Mutations in a minibinder against deoxyuridine 5'-triphosphate nucleotidohydrolase

The target was deoxyuridine 5'-triphosphate nucleotidohydrolase from Pseudomonadota.

Target sequence: MKLDLKILDARMRDYLPKYATTGSAGLDLRACLDAPVTLKPGDTALVPTGLAIHLADPGYAALILPRSGLGHKHGIVLGNLVGLIDSDYQGELMISTWNRGQTEFVLNPFERLAQLVIVPVVQATFNIVGDFAQSDRGAGGFGSTGRH

Starting binder sequence: GVLALFLRMKRLLDAGSPGDLEEALRVLDKVEQELRDQGEYRVLLETIRAALRRAEDDPDAKERARRLIRNGFVPVAQQRGISQAEAEAMLDQ

In silico complex, binder last:
């Protein structure tokens, strides 16, 4: 799909998000900073990306997700676990960054910090019911359908 | 309170003289004190500070500072029951 991108910081022209491979689900998001920033163990920080998107179509949302290497090796994940970007949001993409690790992490300007994934979504309206139609699972969650 | 400090910092940045920018840095110190218990703003405030220090000589840094002040102001205003539309109107943009 075509996604409207606004470049809020001119320096980001050299660091536009892209898919790393043809099979990549996520676009790299980078820290748009003037100087290195130290995140101490336990810190949560809002990190600007210098970019904005506008999905406009309520059939889509964007998710900000951690990078697996950064999360696994350095404990750098997201303070909000997943950033949900609504289709009408037009503000700067901000990365809520959480150092869940035991050591300081230095975030350098324009380094990859998170990834952006575009997903189809649906809005629901409720049909209020007294009962559900029967299903194999019924009310038996937590592995009830795990038959072989 | 802290919302008025953000708005004062924006007005000083828009005015843009060396004295205005020095005062904006002093206002930022007060914002940092007001938000000391909300550590999630630390990086944003540090980034505003870096941009303000360059704003006299670098129009891109000036615009970056303006953008980042907005990025701090809007969510802080929303925490206080001000809608995004109202917060945007308070910034004159």

All structures and outcomes described here were predicted by computation, and none was checked by experiment.

The first step, E40->Q/K62->R in the starting binder, was predicted to be neutral. E40, on binder helix 3, lay against target T44 and made a main-chain hydrogen bond with target L46. Glutamine kept both and added a main-chain bond to T44, with no evident gain. Binder position 62 had no lasting target contact as either residue. The starting sequence remained the working design.

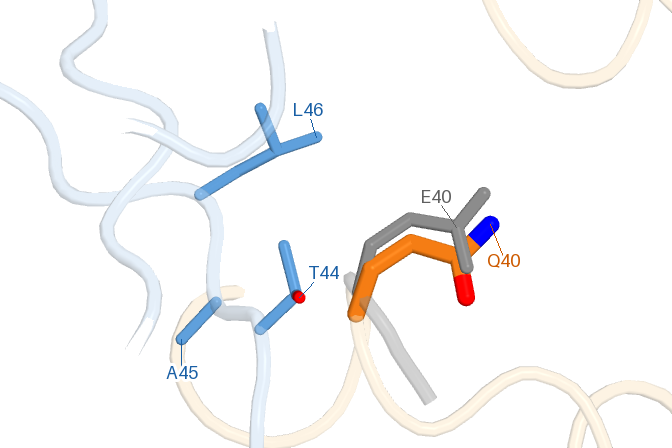
E40->Q beside target T44, A45 and L46, with the old side chain in gray, the new one in orange and target residues in blue. Only one of the repeated predictions is pictured each time, with dashes for its possible hydrogen bonds; the description keeps to bonds found in a majority of the models.

R42->E/R64->L ranked far worse. Binder R42 had hydrogen-bonded to the backbone of target T38 and paired with target D43, while R64, on helix 4, had formed salt bridges with target D9 and D34. The variant could not be placed reliably on the target. Removing positive charges that faced carboxylates was a plausible cause, though the two mutations could not be separated.

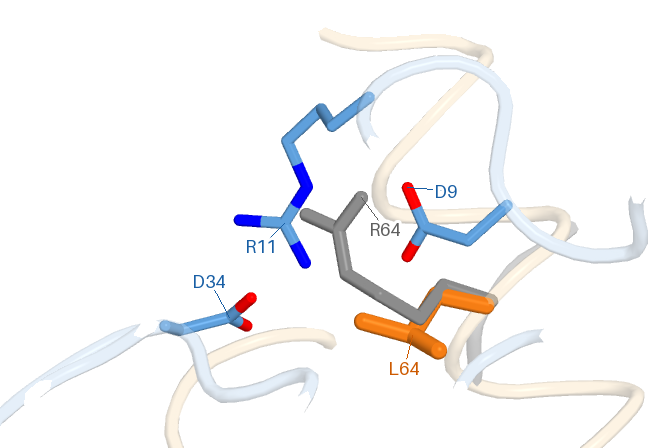
R64->L near target D9, R11 and D34, with the variant laid onto the earlier design's pose.

The calculation disfavored V43->I/R54->A. Isoleucine rested on target V37 and A45 just as valine had, and alanine removed a binder charge that had been close to the like-charged target R11. These contacts did not explain the loss, and the pair was dropped.

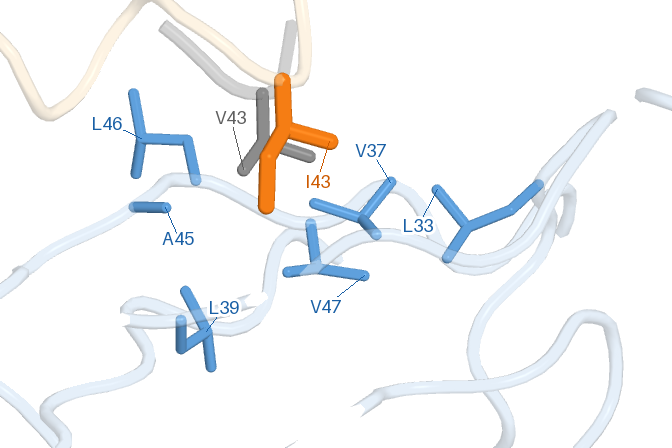
V43->I among target L33, V37, L39, A45, L46 and V47.

M90->Q left the ranking essentially unchanged. Neither residue at this position on binder helix 5 made persistent contact with the target, which was consistent with the result. Methionine stayed.

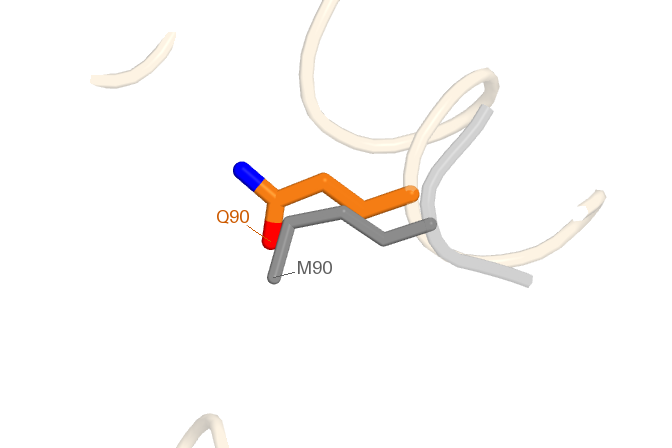
M90->Q, with no target residue near enough to be drawn.

E40->K/L68->K was predicted to destabilize the complex. Binder L68 had made a nonpolar contact with target P48, and E40 had lain along target T44 and L46, but the variant had no dependable binding geometry. A charge against the proline ring may have been costly, although the charge reversal at binder position 40 could also have contributed.

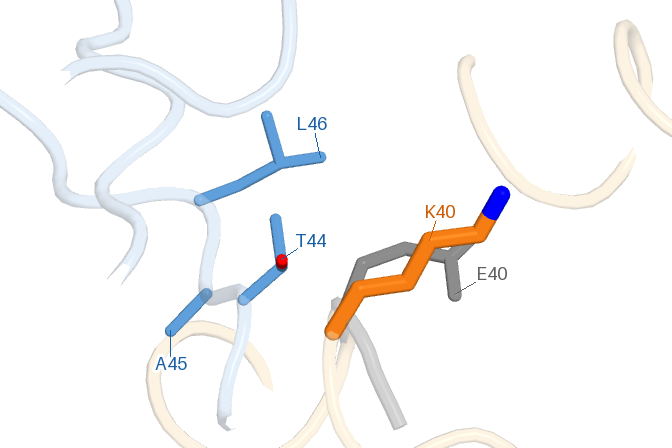
E40->K with target T44, A45 and L46.

The next step, R42->K/N71->Q, was computed to be unfavorable. Lysine preserved the charge but held neither the backbone of target T38 nor the carboxylate of target D43, suggesting that arginine's reach and its several hydrogen-bond donors mattered. Binder N71 had hydrogen-bonded to target E92 and leaned on M94; glutamine instead bonded to target Y89 and the E92 backbone while lying against G91 and E92. Binder R67 also lost its close packing with E92, so either mutation could have been responsible.

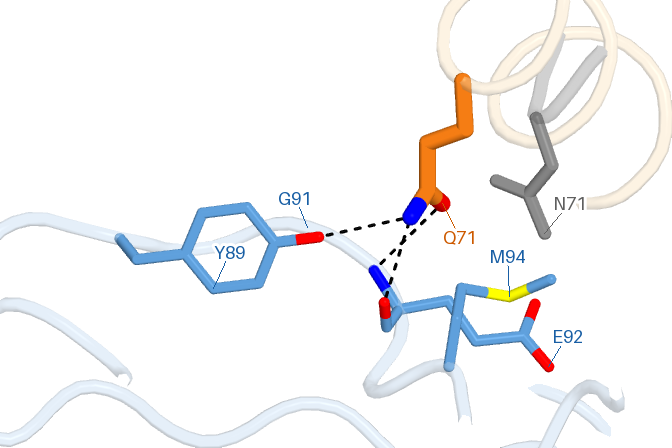
N71->Q with target Y89, G91, E92 and M94.

L44->Y/E46->P was predicted to be strongly deleterious. Binder L44 had only grazed target L46 and M94, and binder E46 had just reached target V37. No trustworthy pose emerged for the variant. With so little contact to lose, the likelier explanations were that proline disrupted the backbone hydrogen bonding of helix 3, or that tyrosine was too bulky.

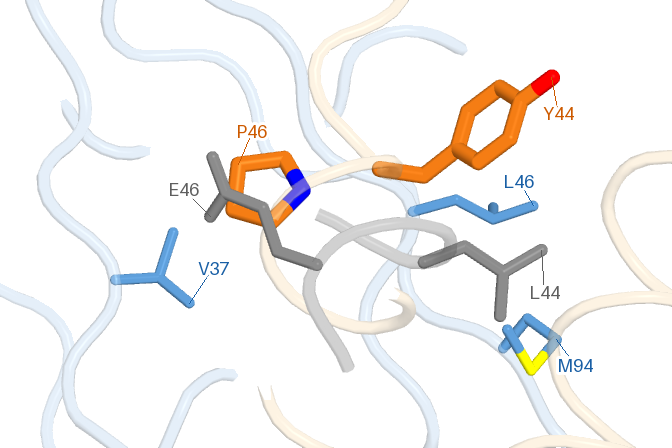
L44->Y/E46->P with target V37, L46 and M94.

T47->S was predicted to stabilize the complex and was taken into the working design. Both threonine and serine at this helix 3 position made only glancing contact with target L33 and D34. Losing a methyl group while keeping the hydroxyl may have eased the fit against that loop, but the contacts showed no clear reason for the gain.

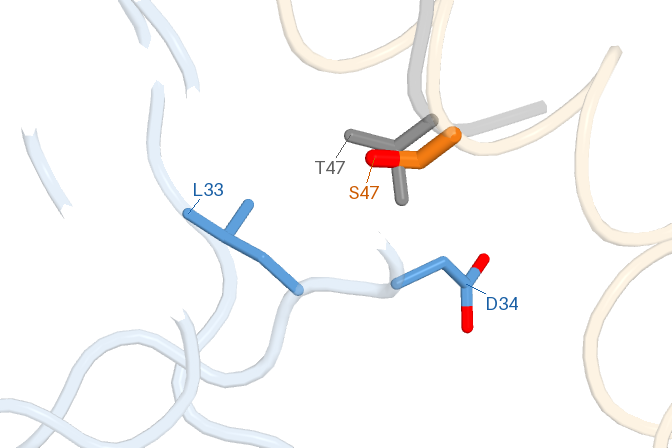
T47->S beside target L33 and D34.

On the new working design, L44->F/R64->L ranked far worse. Binder R64 had bridged target D9 and D34 while lying against target R11, and binder L44 had been at the fringe of target L46 and M94. The variant's placement was uncertain. Loss of the salt bridges would fit the earlier R64->L result, but an aromatic residue at position 44 had also accompanied a large loss, so neither mutation could be singled out.

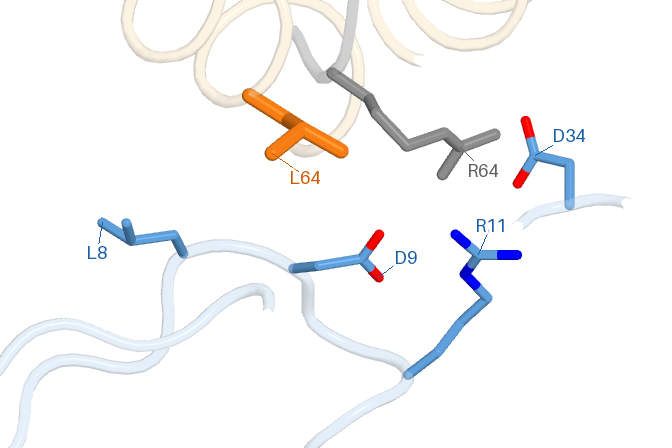
R64->L with target L8, D9, R11 and D34.

E46->Y/R67->F was computed to make little difference and was not kept. Tyrosine gave up the faint contact with target V37. Phenylalanine stayed against target L8 but could not make R67's salt bridges to target D9 and E92. Other binder arginines rearranged: R64 left target R11 and D34 to lie against D9 and pair with E92, and R54 took over D34. This exchange of partners may have offset the missing charge.

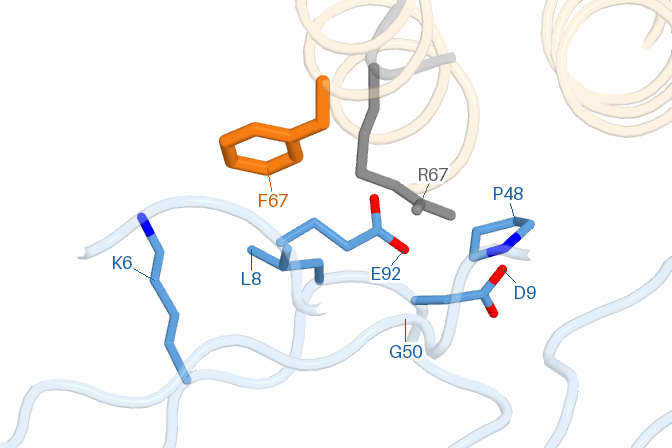
R67->F among target K6, L8, D9, P48, G50 and E92.

R67->K, made alone, was predicted to be neutral. Lysine lost the contacts with target L8, D9 and E92 and sat near the positive charge of target K6. Binder R64 again shifted to target E92, and binder R54 to target D34. R67 thus appeared replaceable when its neighbors could cover the acidic residues, although it stayed in the working design.

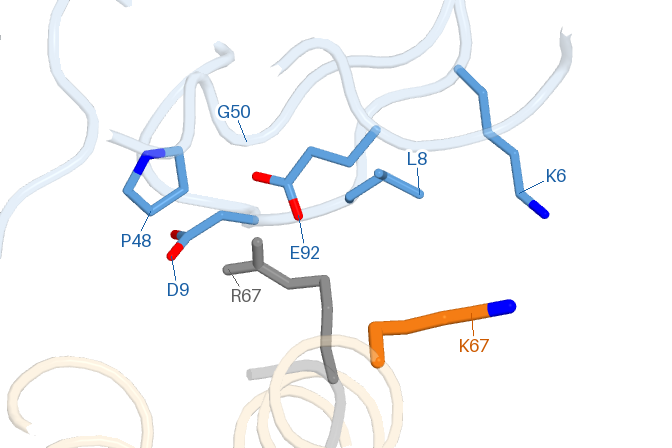
R67->K among target K6, L8, D9, P48, G50 and E92.

The calculation favored E40->V/P75->L, and both mutations were carried forward. In the working design, E40 had held only its main-chain hydrogen bond to target L46. Valine kept it, added another to target T44 and rested against that residue. Leucine brushed target L46 and M94, where proline had made no lasting contact. Glutamine at binder position 40 had made the same contacts as valine without benefit, so the gain may have come from added nonpolar surface or from relieving helix 4 of a proline.

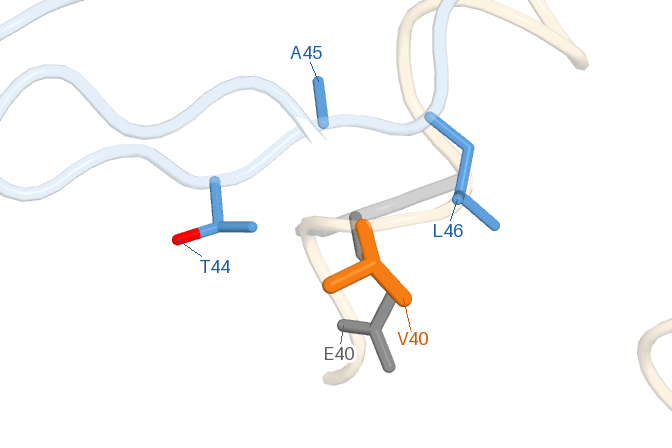
E40->V beside target T44, A45 and L46.

V43->M/E46->Y was computed to be highly unfavorable. Binder V43 had sat against target V37 and A45, with binder E46 at the edge of V37, and the variant could not be positioned with any certainty. Because E46->Y had been tolerated in another pairing, suspicion fell mainly on methionine, which may have been too long for the space against the target strands.

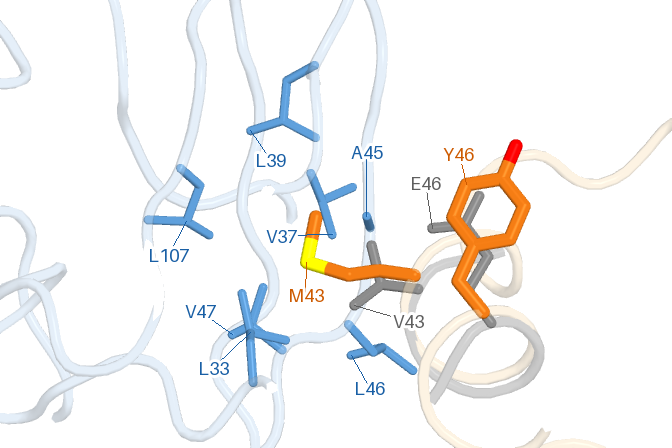
V43->M/E46->Y with target L33, V37, L39, A45, L46, V47 and L107.

G39->L/E46->F was predicted to destabilize the complex greatly. Leucine skimmed target D43 as well as T44 and A45, which glycine had already approached, and phenylalanine settled onto target A35 and V37. Meanwhile, binder V43 traded target V37 for V47. The added bulk may have pushed helix 3 out of its preferred seat, a reminder that new contacts need not improve a design.

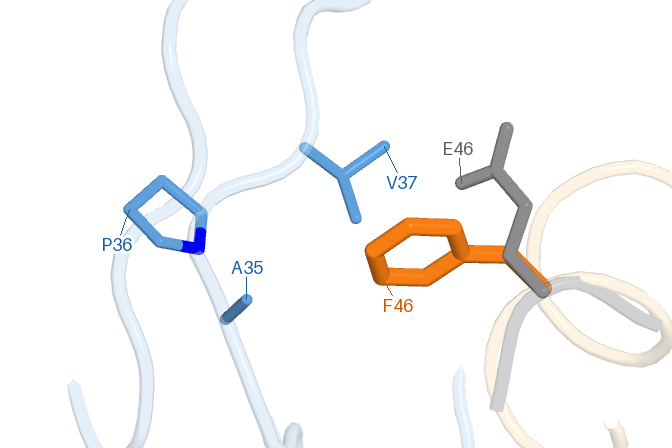
E46->F with target A35, P36 and V37.

R42->N/L75->M was strongly disfavored by the calculation. The short, neutral asparagine lost both the hydrogen bond to the target T38 backbone and the salt bridge to target D43. Methionine made fuller contact with target M94 than leucine had, but no longer reached target L46. Every replacement of R42 had now accompanied a loss, which pointed to the arginine, though it was never changed alone.

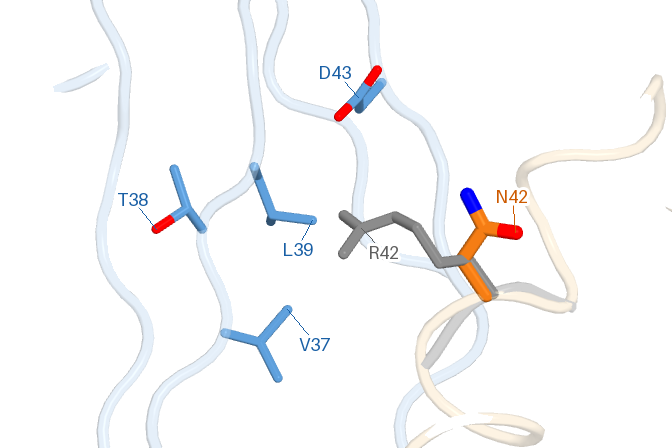
R42->N with target V37, T38, L39 and D43.

V40->I ranked about level with the working design. Isoleucine reproduced valine's main-chain bonds to target T44 and L46 and its packing against T44. The extra carbon found no new partner, and valine was retained.

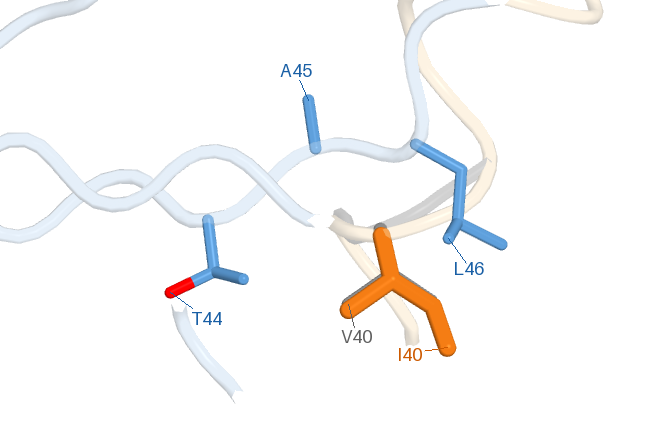
V40->I beside target T44, A45 and L46.

For R8->E/N71->Q, the predicted effect was neutral, and neither mutation was adopted. Binder position 8, on helix 1, had no regular target contact with either charge. Glutamine exchanged N71's hydrogen bond to target E92 for contact with target M94. That tolerance suggested that R42->K had been the more damaging part of the earlier R42->K/N71->Q step, although the background and the glutamine's contacts differed.

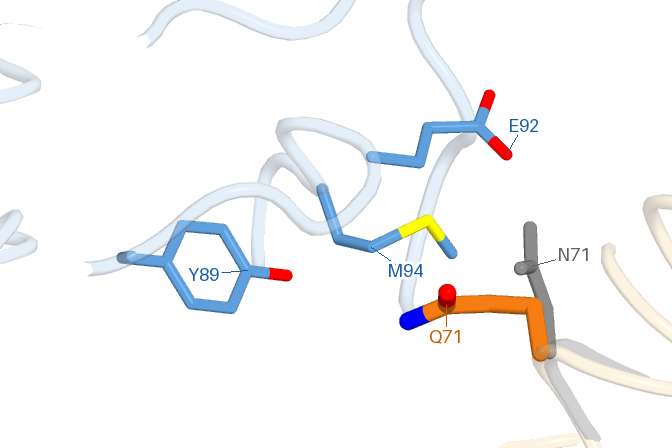
N71->Q with target Y89, E92 and M94.

A50->L/E63->R was predicted to be beneficial and entered the working design. Leucine lay against target D34, as alanine had, and may have covered more of that loop. Binder position 63 made no sustained contact before or after, but turning an acid into a base could have improved long-range attraction to the acidic target residues around binder R64. The contacts did not settle which mutation mattered.

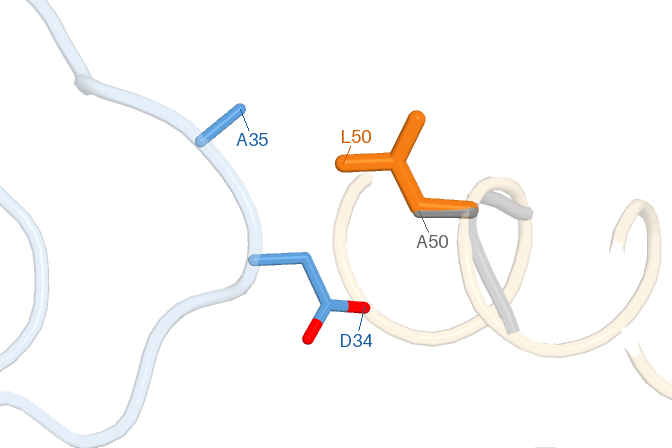
A50->L beside target D34 and A35.

That design, carrying E40->V/T47->S/A50->L/E63->R/P75->L, was the best overall. It ranked far better than the start, and its interface was predicted with confidence.

Final binder sequence: GVLALFLRMKRLLDAGSPGDLEEALRVLDKVEQELRDQGVYRVLLESIRLALRRAEDDPDAKRRARRLIRNGFVLVAQQRGISQAEAEAMLDQ

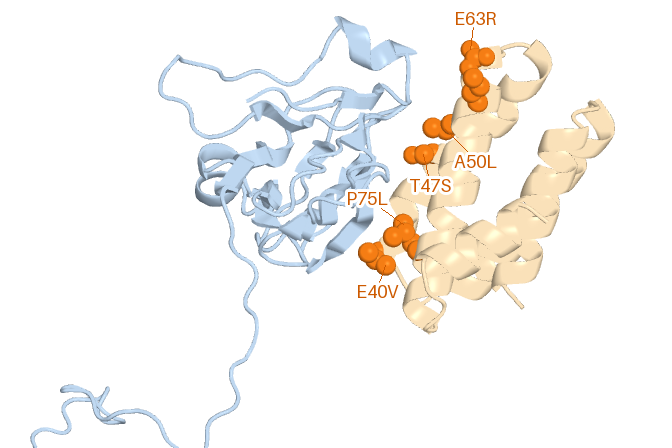
The whole final complex, with the target in pale blue, the binder in pale orange and the side chains that differ from the start as orange spheres.

Overall, the predictions favored a binder that set compact side chains against the target's strands and arginines against its acidic residues. On binder helix 3, V40 lay on target T44 and kept the main-chain bond to target L46, Y41 rested on that same leucine, and V43 fitted against target V37 and A45. Valine or isoleucine served at binder position 40, whereas both larger residues tried at 43 came with losses. Serine was preferred to threonine at 47, the only gain traced to a single mutation. Binder leucines at 50, 68 and 75 met target D34, P48 and L46, respectively, with those at 50 and 75 introduced as parts of favorable pairs.

Among the polar positions, the calculations favored keeping binder R42 for target T38 and D43, and binder R64 for target D9 and D34, though that evidence came from paired mutations. Binder R67, facing target L8, D9 and E92, and binder N71, facing E92, appeared more forgiving, and arginine at 63 accompanied a gain without a direct contact. The disfavored designs suggested avoiding replacement of R42 or R64, added bulk at binder positions 39, 43 and 44, proline within helix 3, and lysines at 40 and 68 together.